What must an antibody offer a surface that is greasy in one stretch and crowded with positive charge in another? That is the problem posed by this helical site on glutamyl-tRNA amidotransferase from a Marinimicrobia bacterium. Every structure and every gain, loss or tie below is computed, not measured, and whether any of these antibodies really binds is unknown.

The target sequence: MIDNIKVHLKNAMVNKDKNRITALRNIIAKLKAKEIEKKENLSDAESLKVLQSMGKQLKESISQFTKGNRKDLADKEQEELDILNEFLPTPLSEAEMSIIIDEVINSINATSMSDMGKVMGMSIAKMEGRGDGALISKIVKDKLS

The starting antibody, heavy and light variable domains: VH: EVQLQQSGAELVRPGALVKLSCKASGFIIDYSFIHWVKQRPEQGLELIGWIFPSDGETIYDPKFQDKASITADTSSNTAYLQLSSLTSEDTAVYYCARSYGLNFDYWGQGTTLTVSS VL: DIKMTQSPSSMSASLGESVTITCKASRDIGLFLSWYQQKPWKSPKTLIYYTSNLADGVPSRFSGSGSGQDYSLTISSLESDDTATYYCLQQDDAPGTFGSGTKLELK

The two are predicted to dock like this:
């Protein structure tokens, strides 16, 4: 995965796309840091997990800035997230997440907020990193209320 | 970067009331769960309960039902733990933690509460 | 109320060994079991959730297994940094119940 991202970085440098260069360098730095910690090359699965963790942090920052009426900062983080998403599986839509959440709710007969932790945990696992935690919790809350 | 910053150490007398805080940065608390965990000196962890800050729904362990009150202020991005009728049994470190379900992925640094006459 | 019985209460092991810590629930809790690590004077850290899912940043030498009432945390190829207390948490019955902890020391 690092080698593919380096190809994209090289192209961004040729095109003088400063924001894309910065985003791709951040991704490579995170992957390299994990390789140093492990003392081995990352598998594709391990690399994907690093990128998913970065995506989660960016989504959380976007929500923080949006709530604080800092659209300028939220847009900047969204731009980095869009670049990161080029290397991730396609995120689930809200409709796709709702289908998975309904399956989970039905499988354990969830009825109340006391079940929400279980519904969330099972749904996130079924989504295999393609879901958004805050959006999932909002959907689950609406379905259980 | 996601962080949970807890309020400073408290020294209080028996019978008093205390309100501990947990301020979030790097995310909004509205659609997460904020958990409170108690740890007495040289003892294990006890889950007090949690809040879903968007609507203020709470769940408590029965042991803490009459001891603890968990609240949140989404406008300040802060969760609170209020402890009443304090005794020496309430002397502990109190942690807050975030989850989107079963994974407590971020923890505060803890707040030490000492109840002493 | 669900009781969580954790074994052993303490143990010593050598670098490079594998160890297994167990939890037993007083009733069937399905897959709603998590594992936590706490180093002296530090906040707890999630290792495993939903019985076997590694939390972000947790090395693959940590693994979880089990079902029903019986659960295990296995730490392979022990490192000195693994000196800590380990807790299980049941999450079937909200808000959840921690086990009593297992203190692991490396020689």
């Amino acid at each position: 995965m690092i080698d593919n991202i380096k190809v994209h970085l090289k192209n961004a440098m040729v095109n003088k796309d400063k924001n894309r260069i910065t985003a791709l360098r951040n991704i490579i730095a995170k992957l390299k840091a994990k390789e140093i910690e492990k003392k081995e090359n990352l598998s594709d699965a391990e690399s994907l997990k690093v990128l998913q963790s970065m995506g989660k942090q960016l989504k959380e920052s976007i929500s923080q800035f949006t709530k604080g009426n800092r659209k300028d900062l939220a847009d900047k983080e969204q731009e980095e997230l869009d670049i990161l998403n080029e290397f991730l599986p396609t995120p689930l839509s809200e409709a796709e997440m709702s289908i998975i959440i309904d399956e989970v709710i039905n499988s354990i007969n969830a009825t109340s907020m006391s079940d929400m932790g279980k519904v969330m945990g099972m749904s996130i696992a079924k989504m295999e990193g393609r879901g958004d935690g805050a959006l999932i919790s909002k959907i689950v809350k609406d379905k259980l209320s | 970067e996601v962080q949970l910053q807890q309020s400073g150490a408290e020294l209080v007398r028996p019978g008093a009331l205390v309100k501990l805080s947990c301020k979030a940065s790097g995310f909004i608390i509205d659609y997460s769960f904020i958990h409170w965990v108690k740890q007495r000196p040289e003892q294990g962890l006890e889950l007090i309960g949690w809040i879903f800050p968007s609507d203020g729904e709470t769940i408590y362990d029965p042991k803490f039902q009459d001891k603890a009150s968990i609240t949140a202020d989404t406008s300040s991005n802060t969760a609170y733990l209020q402890l009443s009728s304090l005794t020496s049994e309430d002397t502990a470190v109190y942690y807050c933690a975030r989850s989107y379900g079963l994974n407590f992925d971020y923890w505060g640094q803890g707040t030490t509460l000492t109840v002493s006459s | 109320d669900i009781k969580m019985t954790q074994s052993p209460s303490s143990m010593s092991a050598s670098l490079g060994e594998s160890v297994t810590i167990t939890c037993k629930a007083s009733r069937d809790i399905g897959l709603f079991l998590s594992w936590y690590q706490q180093k002296p004077w530090k906040s707890p850290k999630t290792l495993i959730y939903y019985t076997s899912n590694l939390a972000d940043g947790v090395p693959s030498r940590f693994s979880g297994s089990g079902s029903g009432q019986d659960y295990s945390l296995t730490i392979s190829s022990l490192e000195s940094d693994d000196t800590a207390t380990y807790y299980c948490l049941q999450q079937d019955d909200a808000p959840g119940t921690f086990g009593s902890g297992t203190k692991l020391e490396l020689k």

Residues are numbered sequentially along each chain. H: and L: mark the binder's heavy and light chains; residues without a prefix belong to the target. The greasy stretch holds Met113, Met116, Met120 and Met122, with small residues such as Gly117 and Ala134 between them. Around it lie Lys49, Lys56, Lys67, Lys118, Lys138 and Lys141, with Glu60 as an acidic exception. At the start, H:Phe33, H:Phe52 and H:Leu102 cover the greasy part, while H:Asp30, H:Asp55 and L:Asp92 pair with lysines.

What's the likely effect of H:E57D together with H:Y100M? Likely a gain in predicted binding, so both mutations join the parent sequence. H:Glu57 only packs against Met113; H:Asp57 keeps that contact and adds a salt bridge to Lys141. H:Tyr100 sits on Gly133 and Ala134, whereas H:Met100 touches Gly133 and Met120. A flexible, greasy side chain plausibly suits a methionine neighbor, but the two mutations are not separated here.

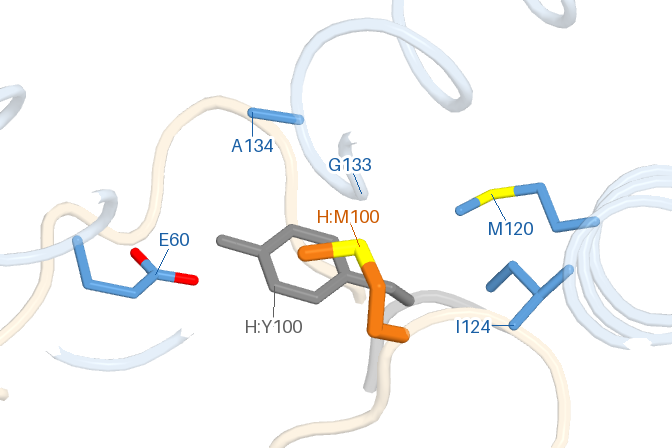
H:Y100M, with the old side chain in gray, the new one in orange and target residues including Met120, Gly133 and Ala134 in blue. Throughout, dashed lines are the polar contacts of just the one model drawn; the description keeps to bonds found in a majority of the models.

Is the H:D30T, H:Y31T mutant an improvement over the parent sequence? No, it's a large step backward in predicted binding, and the parent stays. H:Asp30 loses its salt bridge to Lys67, and H:Thr31 keeps only Ala134, giving up Lys138 and a backbone hydrogen bond to Ser137. The pose shifts too. Threonine carries no charge to answer a lysine, which probably contributes.

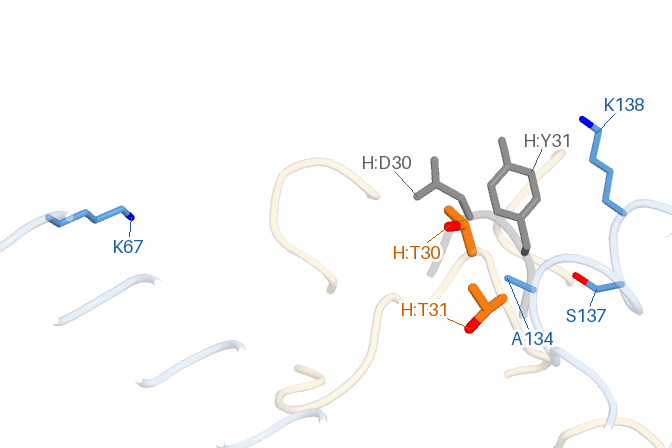
H:D30T and H:Y31T, with target residues Lys67, Ala134, Ser137 and Lys138.

Does H:F27T strengthen or weaken the modelled complex? It strengthens it, and the mutation is carried forward. H:Phe27 merely packs against Glu60; H:Thr27 still touches it and also forms a hydrogen bond. A small polar side chain is likely a better partner for a charged residue than an aromatic ring, and here the mutation stands alone.

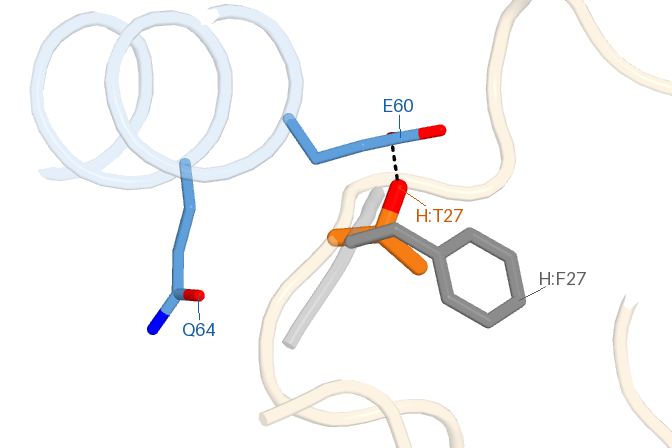
H:F27T, with target residues Glu60 and Gln64.

Should I prioritize the mutant combining H:D30S, L:Y50D, L:L54M and L:D92G? No, deprioritize it; predicted binding falls sharply, and the parent is kept. H:Asp30 loses Lys67, L:Leu54 loses its backbone bond to Lys49, and L:Asp92 loses its salt bridge and backbone bond to Lys118. L:Asp50 gives up Met122 and Ala125 and pairs with Arg25 in a different pose. Removing two acids from a lysine-rich site probably hurts, though no single mutation can be blamed.

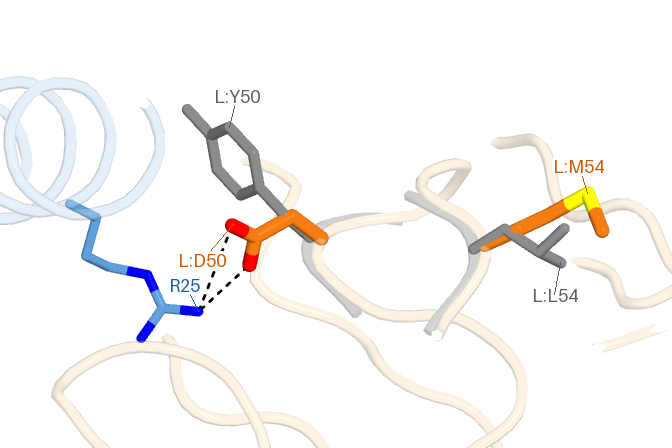
L:Y50D and L:L54M, with the old binder laid onto the new pose and the target's Arg25 drawn.

What's the likely effect of H:I28T with H:M100Y? Likely a loss in predicted binding, so neither is adopted. H:Ile28 packs on Ser63 and Lys67; H:Thr28 holds no steady contact, perhaps because it is less greasy. H:Tyr100 regains Ala134 while keeping Met120 and Gly133, so lost contact at that position does not explain the drop. Elsewhere, H:Thr27 loses its hydrogen bond to Glu60 and H:Asp105 its salt bridge to Lys56.

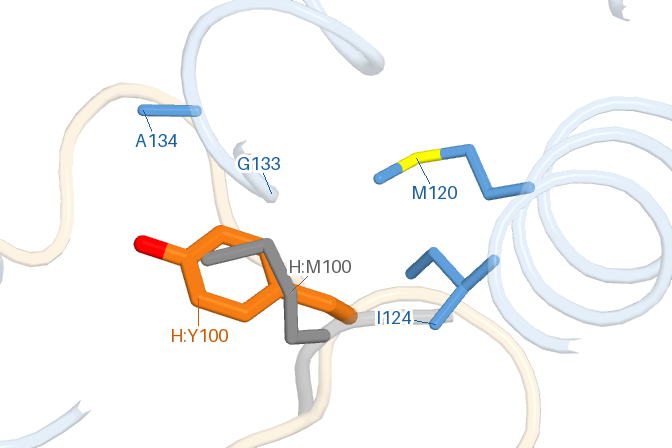
H:M100Y, with target residues Met120, Ile124, Gly133 and Ala134.

Is the H:F33L, L:D92N mutant an improvement over the parent sequence? No, it's predicted to be on par, and the parent stays. H:Phe33 packs on Met116 and Met120, while H:Leu33 only grazes Gly117. L:Asn92 keeps the backbone hydrogen bond to Lys118 but, being uncharged, not the salt bridge. These losses would suggest a weaker complex, so the contacts don't explain the tie.

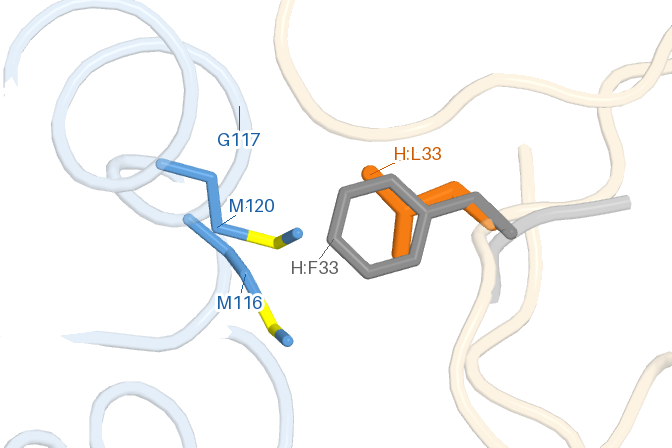
H:F33L, with target residues Met116, Gly117 and Met120.

Does combining H:D30E, H:M100Q, H:N103K and L:Y50P strengthen or weaken the complex? It weakens it greatly, by prediction, and the parent is retained. H:Glu30 keeps the acid's charge yet loses Lys67. H:Gln100 drops Met120, L:Pro50 loses Met122 and Ala125, and the pose shifts. H:Lys103 now lies near Lys49, where like charges should repel, but the shares of the damage cannot be divided.

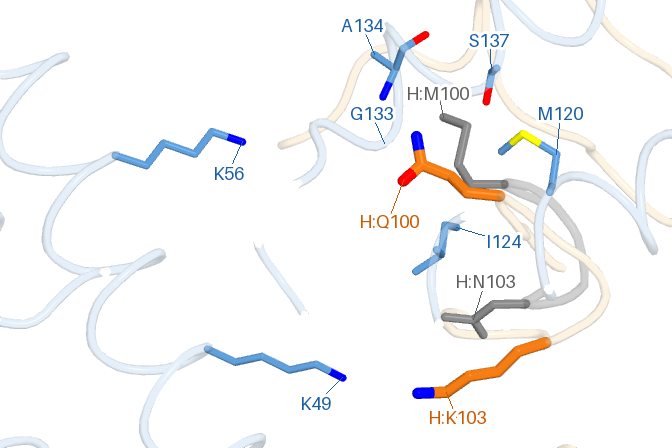
H:M100Q and H:N103K, with target residues including Lys49, Lys56, Met120 and Gly133.

Should I prioritize H:G26S when choosing which binders to make? No, deprioritize it; predicted binding falls far, and glycine stays. The backbone hydrogen bond at this position moves from Gln64 to Lys67. Its neighbors suffer: H:Thr27 loses its hydrogen bond to Glu60, and H:Ile28 loses Ser63 and Lys67. Even a small added side chain may be too much here.

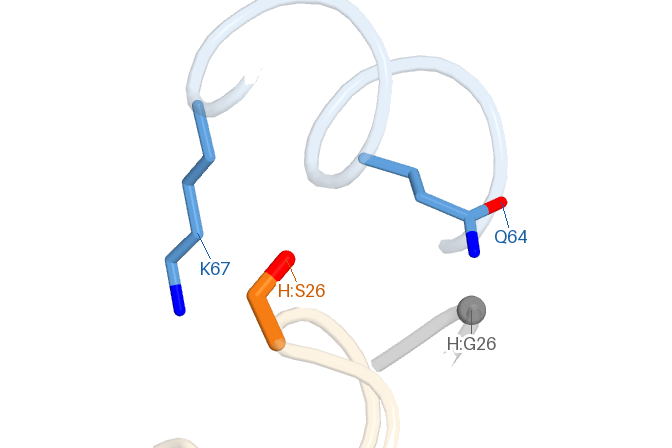
H:G26S, with the old binder laid onto the new pose and target residues Gln64 and Lys67.

What's the likely effect of L:L54S? Likely no real change in predicted binding, so the parent is unchanged. L:Leu54 makes a backbone hydrogen bond to Lys49, and L:Ser54 makes only slight contact with it. That bond seems to matter little by itself, and the leucine side chain has no listed greasy contact to lose.

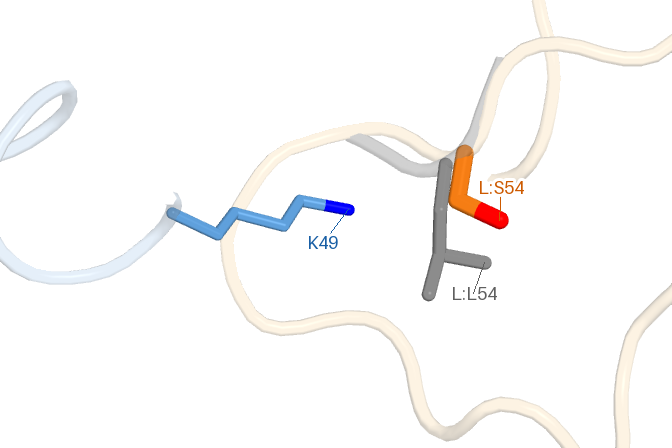
L:L54S, with the target's Lys49.

Is the H:L102F, L:D56V mutant an improvement over the parent sequence? No, it's a step backward in predicted binding, and it is dropped. H:Phe102 trades Gly117 for Lys118 and Met122 while keeping Gly121. L:Asp56 loses its hydrogen bond to Ser53, since valine's side chain cannot form one. H:Met100 also leaves Met120. Which mutation costs more is unresolved.

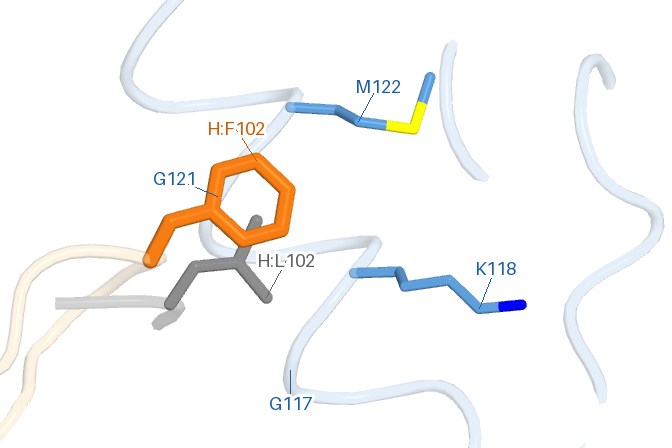
H:L102F, with target residues Gly117, Lys118, Gly121 and Met122.

Does H:Y31R with H:L102N strengthen or weaken the complex? It weakens it greatly, by prediction, and the parent stands. H:Tyr31 contacts Ala134, Ser137 and Lys138, and H:Leu102 covers Gly117 and Gly121. The model offers no reliable placement for the mutant, so its contacts can't explain the result. An arginine beside Lys138 may simply meet like charge.

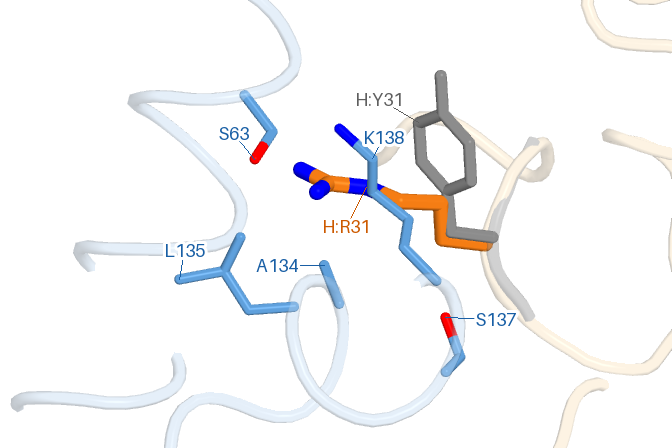
H:Y31R, laid onto the earlier design's pose, with target residues including Ala134, Ser137 and Lys138.

Should I prioritize the mutant with H:F33L, H:F52Y, H:D55G and L:P95V? Yes, prioritize it; predicted binding rises, and all four mutations enter the parent sequence. H:Tyr52 keeps Met113, Met116 and Lys141 and swaps contact with Ser137 for a hydrogen bond, which its hydroxyl makes possible. H:Leu33 holds Met116 but not Met120. H:Gly55 gives up a salt bridge to Lys141, and position L:95 has no steady contact before or after. The credit belongs to the group.

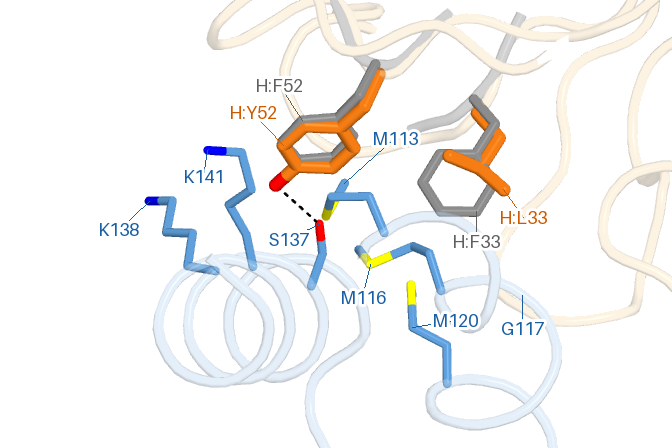
H:F52Y and H:F33L, with target residues including Met113, Met116, Ser137 and Lys141.

What's the likely effect of L:A94L? Likely no real change in predicted binding, so alanine stays. Both side chains pack on Ser114. The extra greasy bulk apparently finds no further partner.

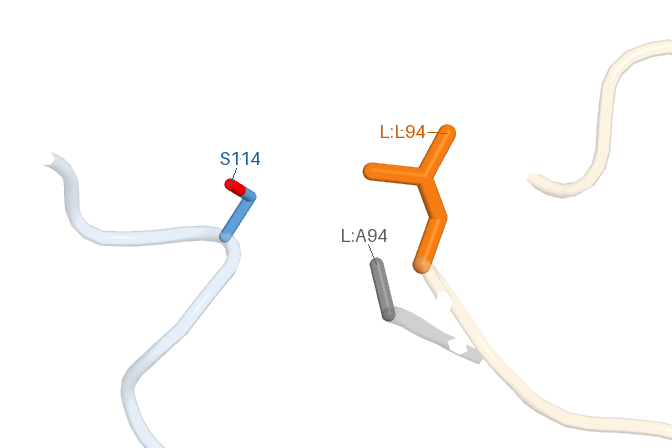
L:A94L, with the target's Ser114.

Is the H:G26I, H:I59L, H:G101S, L:Y50H mutant an improvement over the parent sequence? No, it's a large step backward in predicted binding, and the parent remains. H:Ile26 loses the backbone bond to Gln64 and lands on Lys56 and Glu60, a poor match for a greasy side chain. H:Leu59 loses Ser114, H:Ser101 makes only faint contacts, and L:His50 loses Met122 and Ala125. The whole pose differs, so blame stays shared.

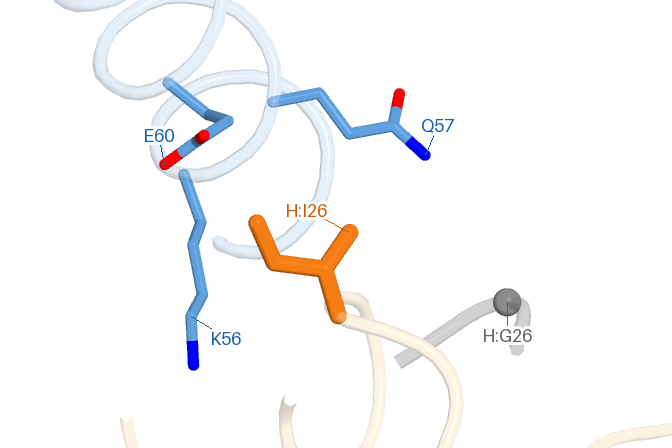
H:G26I, with the old binder laid onto the new pose and target residues Lys56, Gln57 and Glu60.

Does H:Y52K strengthen or weaken the complex? It weakens it greatly, by prediction, and tyrosine stays. H:Tyr52 packs on Met113, Met116 and Lys141 and hydrogen-bonds to Ser137. No trustworthy pose emerges for H:Lys52, so its contacts are unknown, but a positive charge near Lys141 is likely unwelcome.

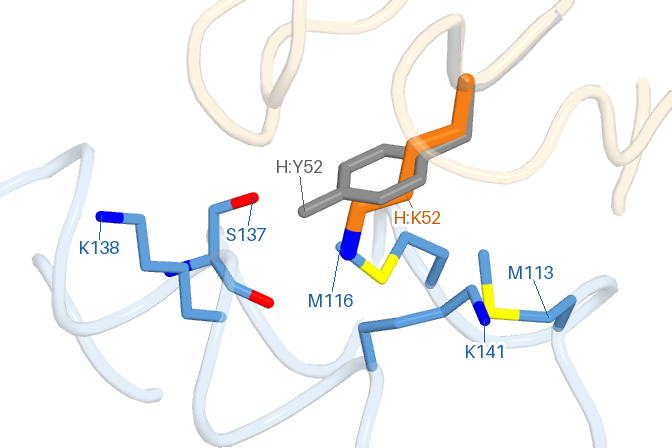
H:Y52K, laid onto the earlier design's pose, with target residues including Met113, Met116, Ser137 and Lys141.

The overall best is therefore the parent sequence that took in H:F33L, H:F52Y, H:D55G and L:P95V, on top of H:E57D, H:Y100M and H:F27T. It is predicted to bind far better than the start.

The final antibody: VH: EVQLQQSGAELVRPGALVKLSCKASGTIIDYSLIHWVKQRPEQGLELIGWIYPSGGDTIYDPKFQDKASITADTSSNTAYLQLSSLTSEDTAVYYCARSMGLNFDYWGQGTTLTVSS VL: DIKMTQSPSSMSASLGESVTITCKASRDIGLFLSWYQQKPWKSPKTLIYYTSNLADGVPSRFSGSGSGQDYSLTISSLESDDTATYYCLQQDDAVGTFGSGTKLELK

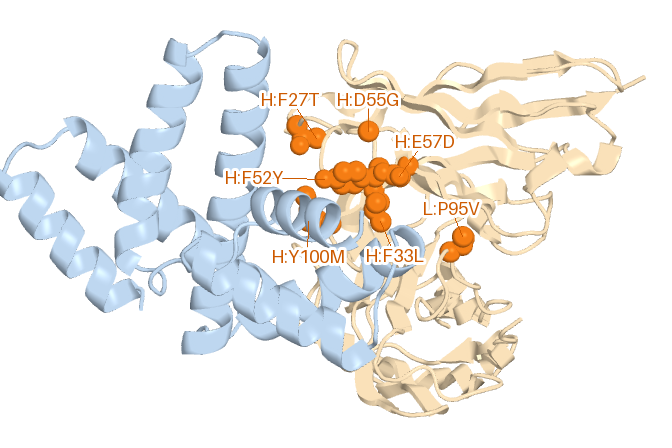
The whole final complex, target in pale blue and binder in pale orange, with side chains that differ from the start as orange spheres.

What does this target want from a binder? The predictions favor a glycine at H:26, where serine alone is costly, and a small polar threonine at H:27 to meet Glu60. They favor an aromatic residue that can also hydrogen-bond at H:52, and warn clearly against lysine there. Over the methionines, greasy side chains serve at H:33, H:100 and H:102; leucine is acceptable at H:33, and methionine at H:100 belongs to the best design. Acids suit the lysines: H:Asp30 for Lys67, H:Asp57 for Lys141 and L:Asp92 for Lys118, although a mutant with asparagine at L:92 holds level. Keeping H:Tyr31, H:Ile28 and L:Tyr50 also looks wise, but their replacements were only tried in company, so that advice is tentative. L:54 and L:94 tolerate change. Above all, avoid adding positive charge opposite the lysines, and be wary of trading away several acids or greasy contacts at once.